The target is the C2 protein.

Target sequence: MRDDGQLPRAAQVKSQDTDAFRIDVLDLMVSAGPGIVNQEFVEILRSVEYEPAEARHMFDGRKAENIRIINVRGDSMSGTIEPGDLLFVDISVKSFDGDGIYAFLYDDTAHVKRLQKMKDKLLVISDNKSYAAWDPIEKDEMNRVLVFGKVIGSMPQTYRKHG

Starting binder: QSRPKASAKVKQQLRQLLAKLQKLKDEGSDDSEEVYSIYREIIEILRSAGYSDADTFLFLFAVREYFPEEIGNSSLMEILQQLSQ

Backbone model:
């Protein structure tokens, strides 16, 4: 009986190698659906293991210790990242290092959005165009963008309900 | 070794704190001091367990996403800004 809920492919490639590519998942999972009086947070700070050869390809040789998985519930990046997608974040990226999607703090809020450099300005872009555009962040205010990681990939949920 | 793995004790402590946040949300409480204290405790637990600032930020991001109501929002910002140090 398999009880880890890990990768389906990992179950087919049984390995005694304890050096499996383990990535921490920094999200919350509750025990209950709607209407339950005493919700419990069943899984927090869990991990997912990938077969090493597959991980090497999937993550372009990045070390497991630099990758984290988070779940995004907002829709500001819809069209690129849908609500409920798992995001793979490279936490070794601690500052803007080129156009891409970042996890960052700006003023009072945490964000996962596209950052794009344009000459002396930093554009903050919601890929969901129903969101209002930000005023560009001027050169002398770029230090107010506190980067905690760069999104290197995402994975949609594999289950689709048709009823 | 170089990366912490959450012990059962750490997870239990965090579950208790998350349950407190859930109770405040269910009661419609705006006790920003209680929320601030809870977030500070979460940060201290993670730091004591060896989690990086990035780990802590991402975990709090998930907590904030799960509790989208603005309970003690200004207190959370002050705490998150300290992570940039």
């Amino acid at each position: 009986m398999r009880d880890d809920g890990q990768l389906p492919r990992a179950a087919q490639v049984k390995s005694q190698d304890t050096d499996a590519f383990r990535i921490d998942v920094l999200d919350l999972m509750v025990s209950a659906g709607p209407g339950i009086v005493n919700q419990e947070f069943v899984e927090i700070l869990r991990s997912v293991e990938y077969e090493p050869a597959e991980a090497r390809h999937m993550f372009d040789g990045r070390k497991a210790e630099n990758i984290r998985i988070i779940n995004v519930r907002g829709d500001s990046m819809s069209g690129t990242i849908e609500p409920g997608d798992l995001l793979f974040v490279d936490i070794s990226v601690k500052s803007f290092d080129g156009d891409g999607i970042y996890a960052f703090l700006y003023d009072d809020t945490a964000h996962v959005k596209r950052l794009q450099k344009m000459k002396d300005k930093l554009l903050v872009i919601s890929d969901n165009k129903s969101y209002a555009a930000w005023d560009p962040i001027e050169k002398d205010e770029m230090n107010r963008v506190l980067v905690f990681g760069k999104v290197i990939g995402s994975m949609p949920q594999t289950y689709r309900k048709h009823g | 070794q170089s990366r912490p793995k959450a012990s059962a004790k750490v997870k239990q402590q965090l579950r208790q704190l998350l349950a407190k946040l859930q109770k405040l949300k269910d009661e419609g409480s705006d006790d920003s001091e209680e929320v601030y204290s809870i977030y500070r405790e979460i940060i201290e637990i993670l730091r004591s367990a060896g989690y990086s600032d990035a780990d802590t930020f991402l975990f709090l991001f998930a907590v904030r996403e799960y509790f989208p109501e603005e309970i003690g929002n200004s207190s959370l910002m002050e705490i998150l800004q300290q992570l940039s140090q």

All structures and binding effects here were computed rather than measured.

## Candidate 1

The first substitutions were A62V/Q81R. Binder A62, on helix 3, rested against target D27, while Q81, on helix 4, grazed target L105 and D107. With both, predicted engagement was enhanced, and this became the working design. V62 also reached target L28 and I70, and R81 packed against L105 and D107, hydrogen bonding to the latter's backbone. Either fuller side chain could have helped.

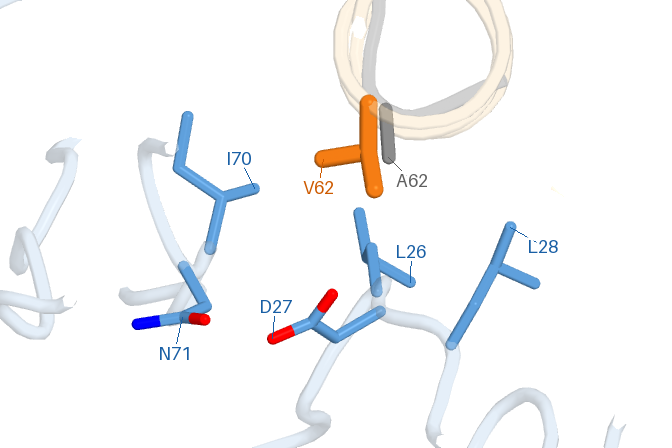
A62V near target D27, L28 and I70, with the old side chain gray, the new orange and target residues blue. These views use one predicted model apiece and draw its polar contacts as dashes; a bond that most other predictions lack is treated as absent in the text.

## Candidate 2

L46E/R81E replaced a helix 2 leucine that brushed target L45 and the arginine lying against target L105 and D107. The computed effect on binding was strongly negative. Neither glutamate held a steady contact. Target D107 and D108 probably disfavored an acid nearby, though losing L46 may also have disturbed the binder's fold.

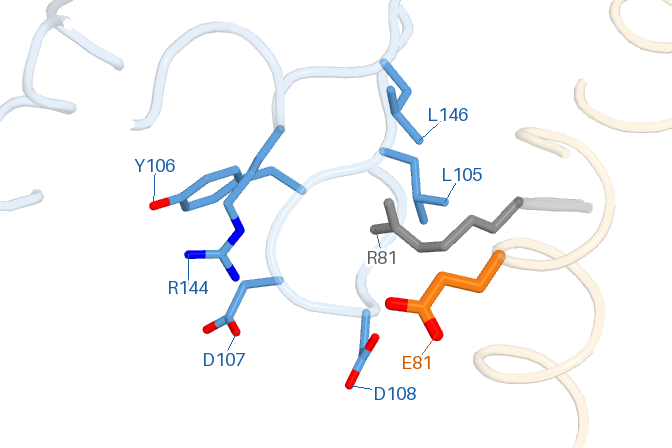
R81E near target L105, D107 and D108.

## Candidate 3

In S52A/E65D, the binder's loop serine had only skimmed target I91, while its helix 3 glutamate had hydrogen bonded to the backbone of target R73 and G74. Per the model, binding moved sharply downward. No reliable bound arrangement emerged. A shorter acid might have missed that backbone, or the serine might have supported the start of helix 3.

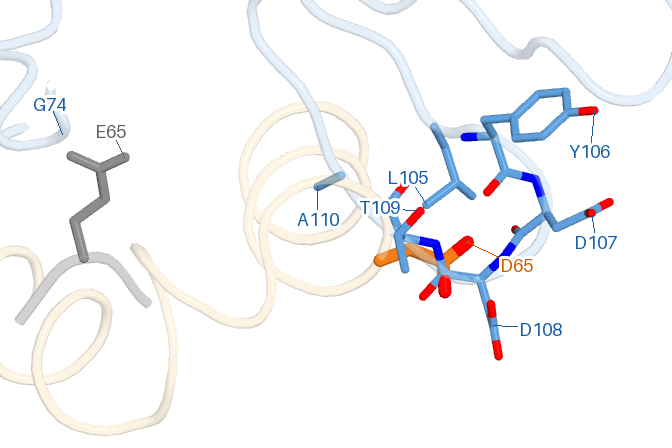
E65D overlaid on the earlier design's pose, near target G74, D108 and A110.

## Candidate 4

Next came D55M/V62N, both on helix 3. Binder D55 formed a salt bridge with target R68 and touched L26, while V62 met target D27, L28 and I70. This variant was predicted to bind far worse than the working design and could not be placed confidently. Removing a charge pair and putting an amide against hydrophobic residues were both plausible costs.

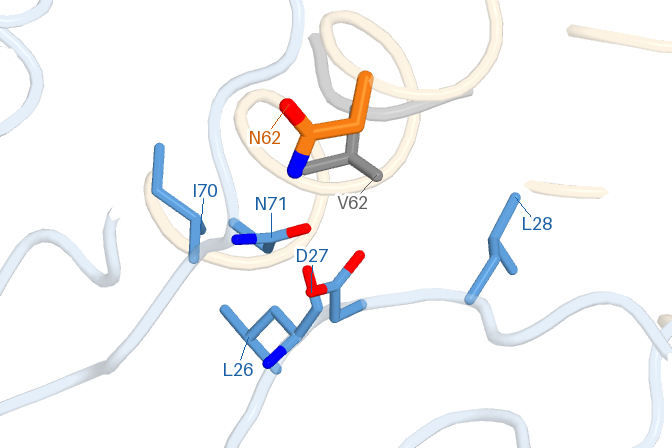
V62N overlaid on the earlier design's pose, near target D27, L28 and I70.

## Candidate 5

E65D/N73T again shortened the glutamate bonded to target R73 and G74, and changed a binder loop residue with no steady contact. Modelled engagement was preserved, and the working design stayed. D65 lost the hydrogen bonds but still leaned on R73, while T73 stayed free. Those bonds therefore seemed dispensable here, making S52A the likelier culprit in candidate 3, although its slight contact did not explain why.

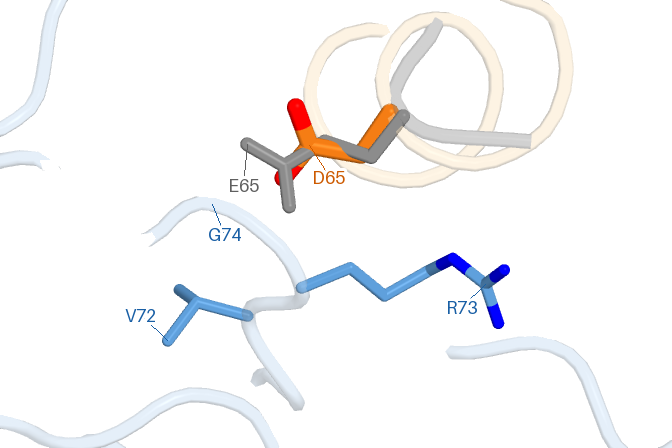
E65D near target V72, R73 and G74.

## Candidate 6

A54D/S75G altered a helix 3 alanine touching target I91 and F148, and a loop serine with no lasting contact. The predicted effect was positive, so this became the working design. D54 exchanged its nonpolar contacts for a salt bridge with target K94, and the G75 backbone hydrogen bonded to target D108. The charge pairing may have helped, as may glycine's freedom to reshape the loop.

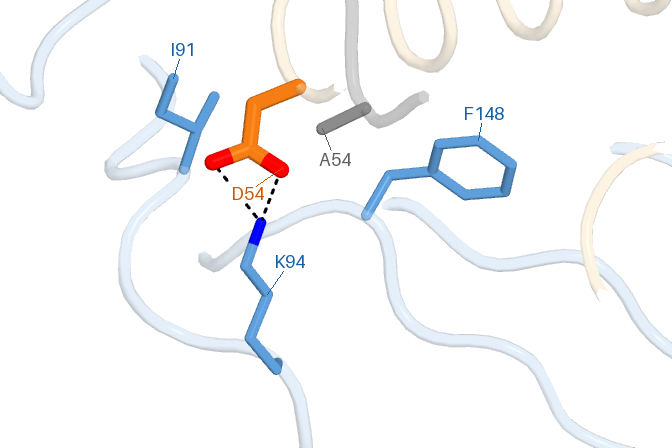
A54D near target I91, K94 and F148.

## Candidate 7

F57M/L58E changed neighbors on helix 3: F57 lay against target F148, and L58 against target L26, R68 and I70. Computed binding dropped steeply, with no dependable placement on the target. Even with R68 nearby, burying a glutamate between a leucine and an isoleucine was probably costly, and the missing aromatic ring may have added to that.

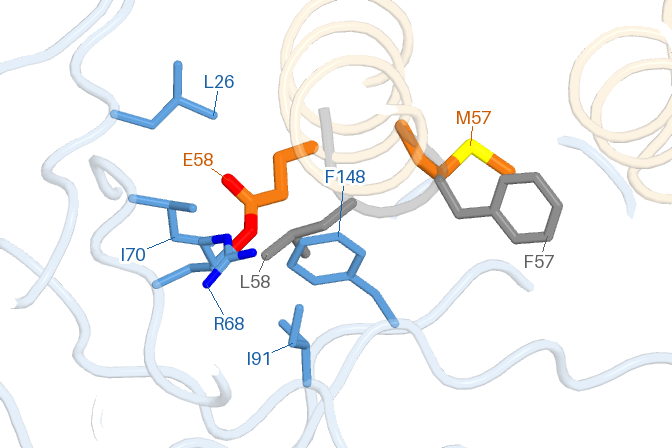
L58E and F57M near target L26, R68, I70 and F148.

## Candidate 8

A19Q/N73P involved two marginal positions, with A19 on helix 1 just reaching target F41 and N73 just reaching target D108. According to the prediction, this variant bound much like the working design, which was retained. Q19 settled against F41 and P73 made no steady contact, so one more peripheral contact apparently added little.

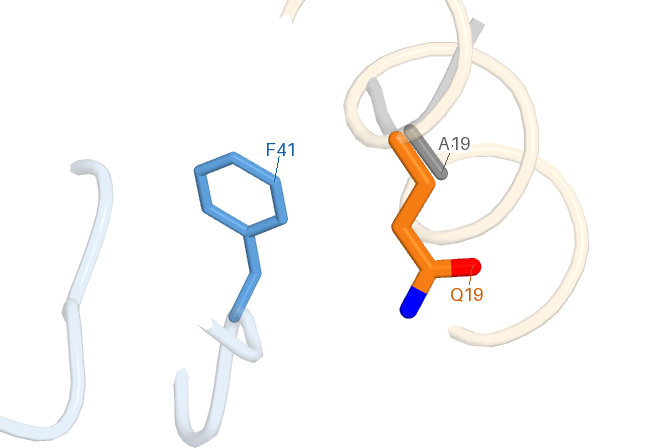
A19Q beside target F41.

## Candidate 9

L46Q/R64Q revisited the leucine near target L45 and replaced a helix 3 arginine that touched target A110 and hydrogen bonded to the D108 backbone. Engagement was expected to be impaired. Both glutamines kept their predecessors' contacts, so those did not explain the decline. Losing a positive charge near D108 was one possibility. Another was altered packing within the binder, whose K11, L18 and F59 contacts also changed.

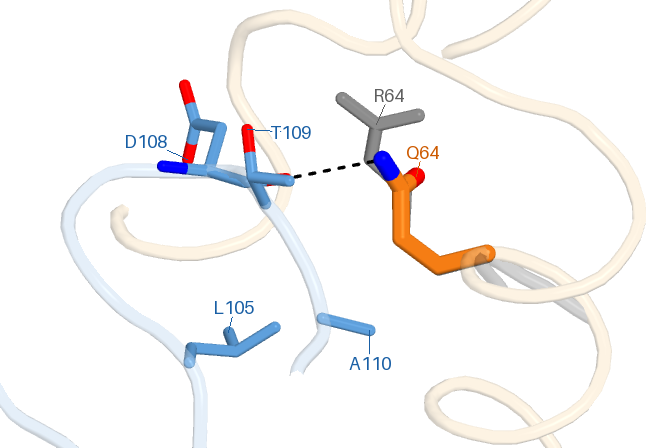
R64Q near target D108, T109 and A110.

## Candidate 10

In E65D/Y66G, binder E65 had contacted target V72, R73, G74 and A110. Y66, also on helix 3, had covered target L28, V30, F41 and R73 and hydrogen bonded to Q39. The modelled effect was strongly negative. The binder shifted, leaving both new residues with only glancing contacts. Since E65D had been tolerated once, Y66G was the likelier cause, as glycine removes the ring and tends to destabilize helices.

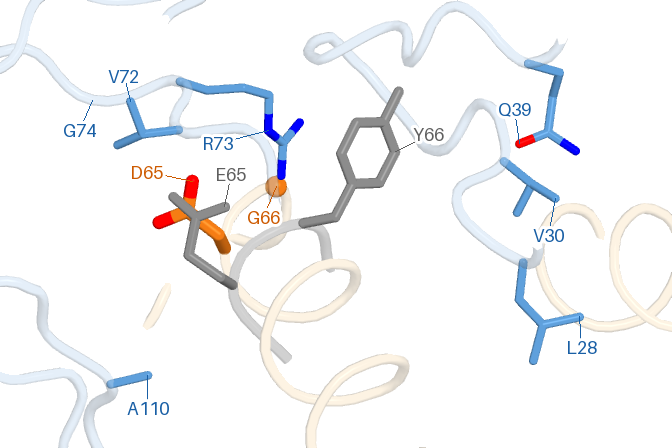
E65D and Y66G near target L28, V30, Q39 and R73.

## Candidate 11

L58Q/N73D replaced the leucine seated on target L26, R68 and I70 and the asparagine skimming target D108. Per the model, binding fell a long way, and no convincing complex formed. Position 73 had accepted other residues, so this suggested that position 58 disliked even uncharged polar groups, though D73 might also have repelled D108.

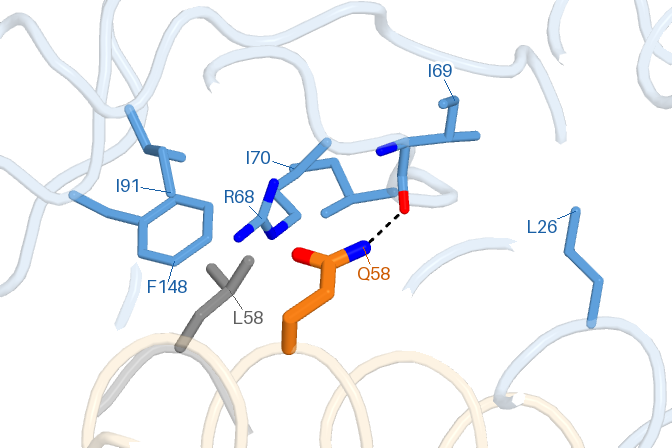
L58Q near target L26, R68 and I70.

## Candidate 12

M77L/L80V trimmed helix 4. Binder M77 touched target L105, D107 and R144 through L146, with a backbone hydrogen bond to D108, while L80 met target L146 and F148. This variant was predicted to bind better and became the working design. L77 kept only D107 and R144, V80 kept both partners, and binder R81 gained target N143. The contacts did not readily explain the gain, though smaller side chains may have seated the helix better.

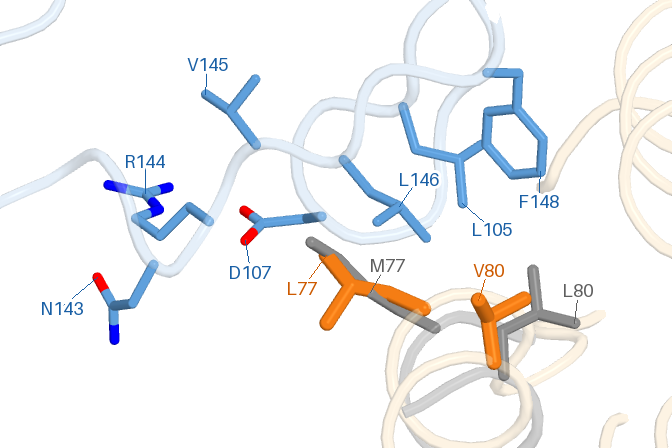
M77L and L80V near target D107, R144, L146 and F148.

## Candidate 13

E65N/S74D changed the glutamate bonded to the target's R73/G74 backbone and a loop serine hydrogen bonded to target D108. Predicted engagement was impaired. N65 retained only V72 and the R73 bond, while D74 lost its bonds and placed a negative charge beside D108. That repulsion seemed the likelier cause, since a shorter residue at 65 had once been tolerated.

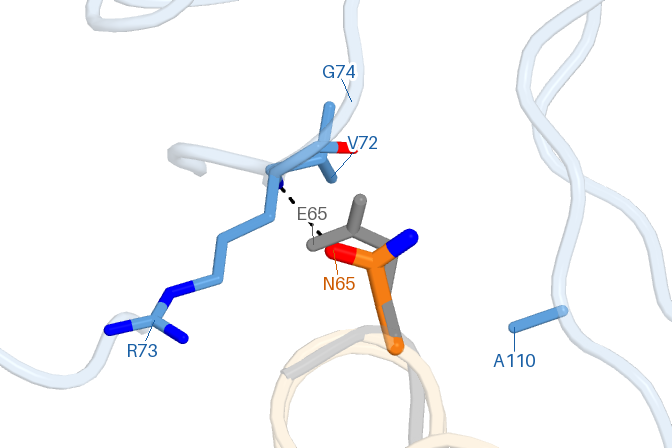
E65N near target V72, R73, G74 and A110.

## Candidate 14

F61R/E69R introduced two arginines. Binder F61, on helix 3, nestled among target A103, F104, A110, H111, V112 and F148, whereas loop residue E69 hardly reached target T109. The computed effect was severely negative, leaving no trustworthy pose. Forcing a charge into that largely hydrophobic pocket was the most plausible reason, though the substitutions were not tested separately.

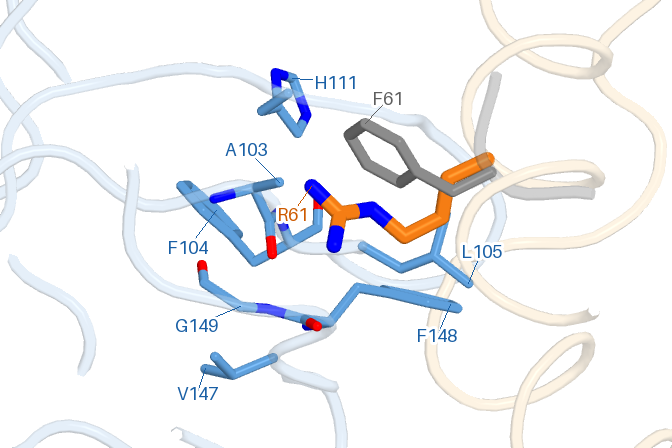
F61R overlaid on the earlier design's pose, near target A103, F104, H111 and F148.

## Candidate 15

D55W/V80Y placed aromatics where binder D55 paired with target R68, close to D24, and V80 touched target L146 and F148. Modelled binding moved downward. W55 spread over target D24, L26, L45 and R68 without the salt bridge, and Y80 lost F148. Both replacements for D55 had now accompanied declines, suggesting that the charge pair mattered, although tyrosine may also have been too bulky.

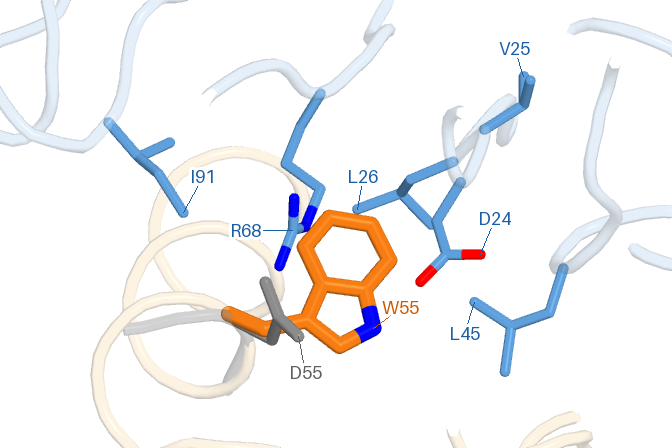
D55W near target D24, L26, L45 and R68.

## Candidate 16

S2I/S84R changed serines near the binder's two ends, neither in steady contact with the target. According to the prediction, binding was essentially unchanged, and the pair was not kept. I2 remained free, while R84 lay against target K94 and hydrogen bonded to the V147 backbone. Being near another positive charge may have offset that bond.

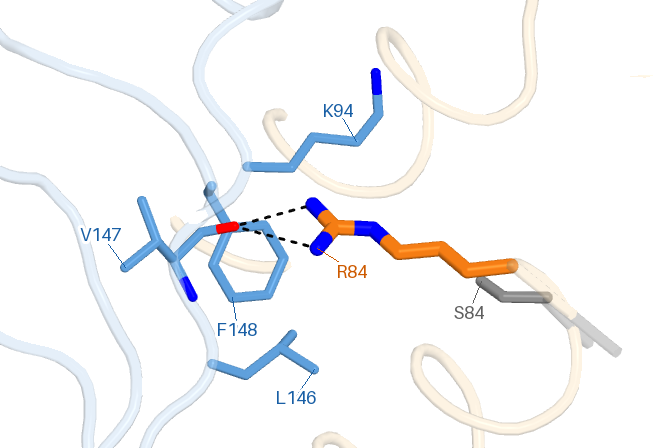
S84R near target K94, V147 and F148.

## What the predictions favor

The best design was candidate 12, carrying A54D/A62V/S75G/M77L/L80V/Q81R. It was predicted to bind far better than the starting binder, with a confidently modelled interface.

Final sequence: QSRPKASAKVKQQLRQLLAKLQKLKDEGSDDSEEVYSIYREIIEILRSAGYSDDDTFLFLFVVREYFPEEIGNSGLLEIVRQLSQ

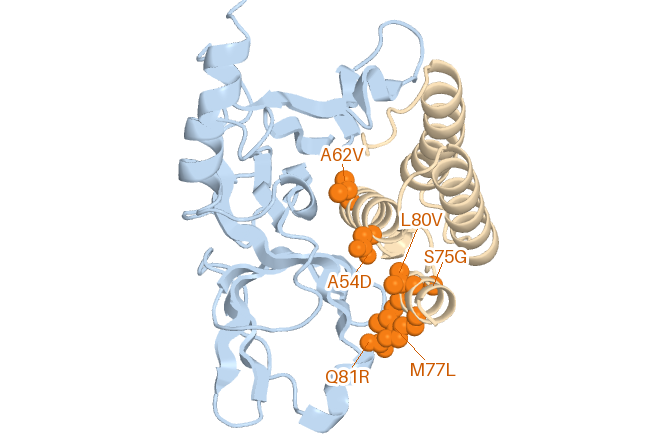
The final complex, with the target pale blue, the binder pale orange and side chains differing from the start as orange spheres.

The predictions favored a hydrophobic face on binder helix 3: leucine at 58 and valine at 62 against target I70, phenylalanine at 57 and 61 around target F148, and tyrosine at 66 over target L28 and F41. Compact hydrophobic residues at 77 and 80 suited helix 4, while helix 1 covered target I44 and L45.

Around that core, the preferred designs had acids at binder 54 and 55 facing target K94 and R68, and arginines at 64 and 81. They also presented S74 and the G75 backbone to target D108. Positions 2, 19, 73 and 84 appeared tolerant.

Things to avoid were polar or charged residues at binder 58, 61 and 62, glycine at 66, acids near target D107 and D108, and probably bulk at 80. L46 and S52 looked worth keeping despite their slight contacts. Because every candidate paired two substitutions, these single-position preferences remain inferences.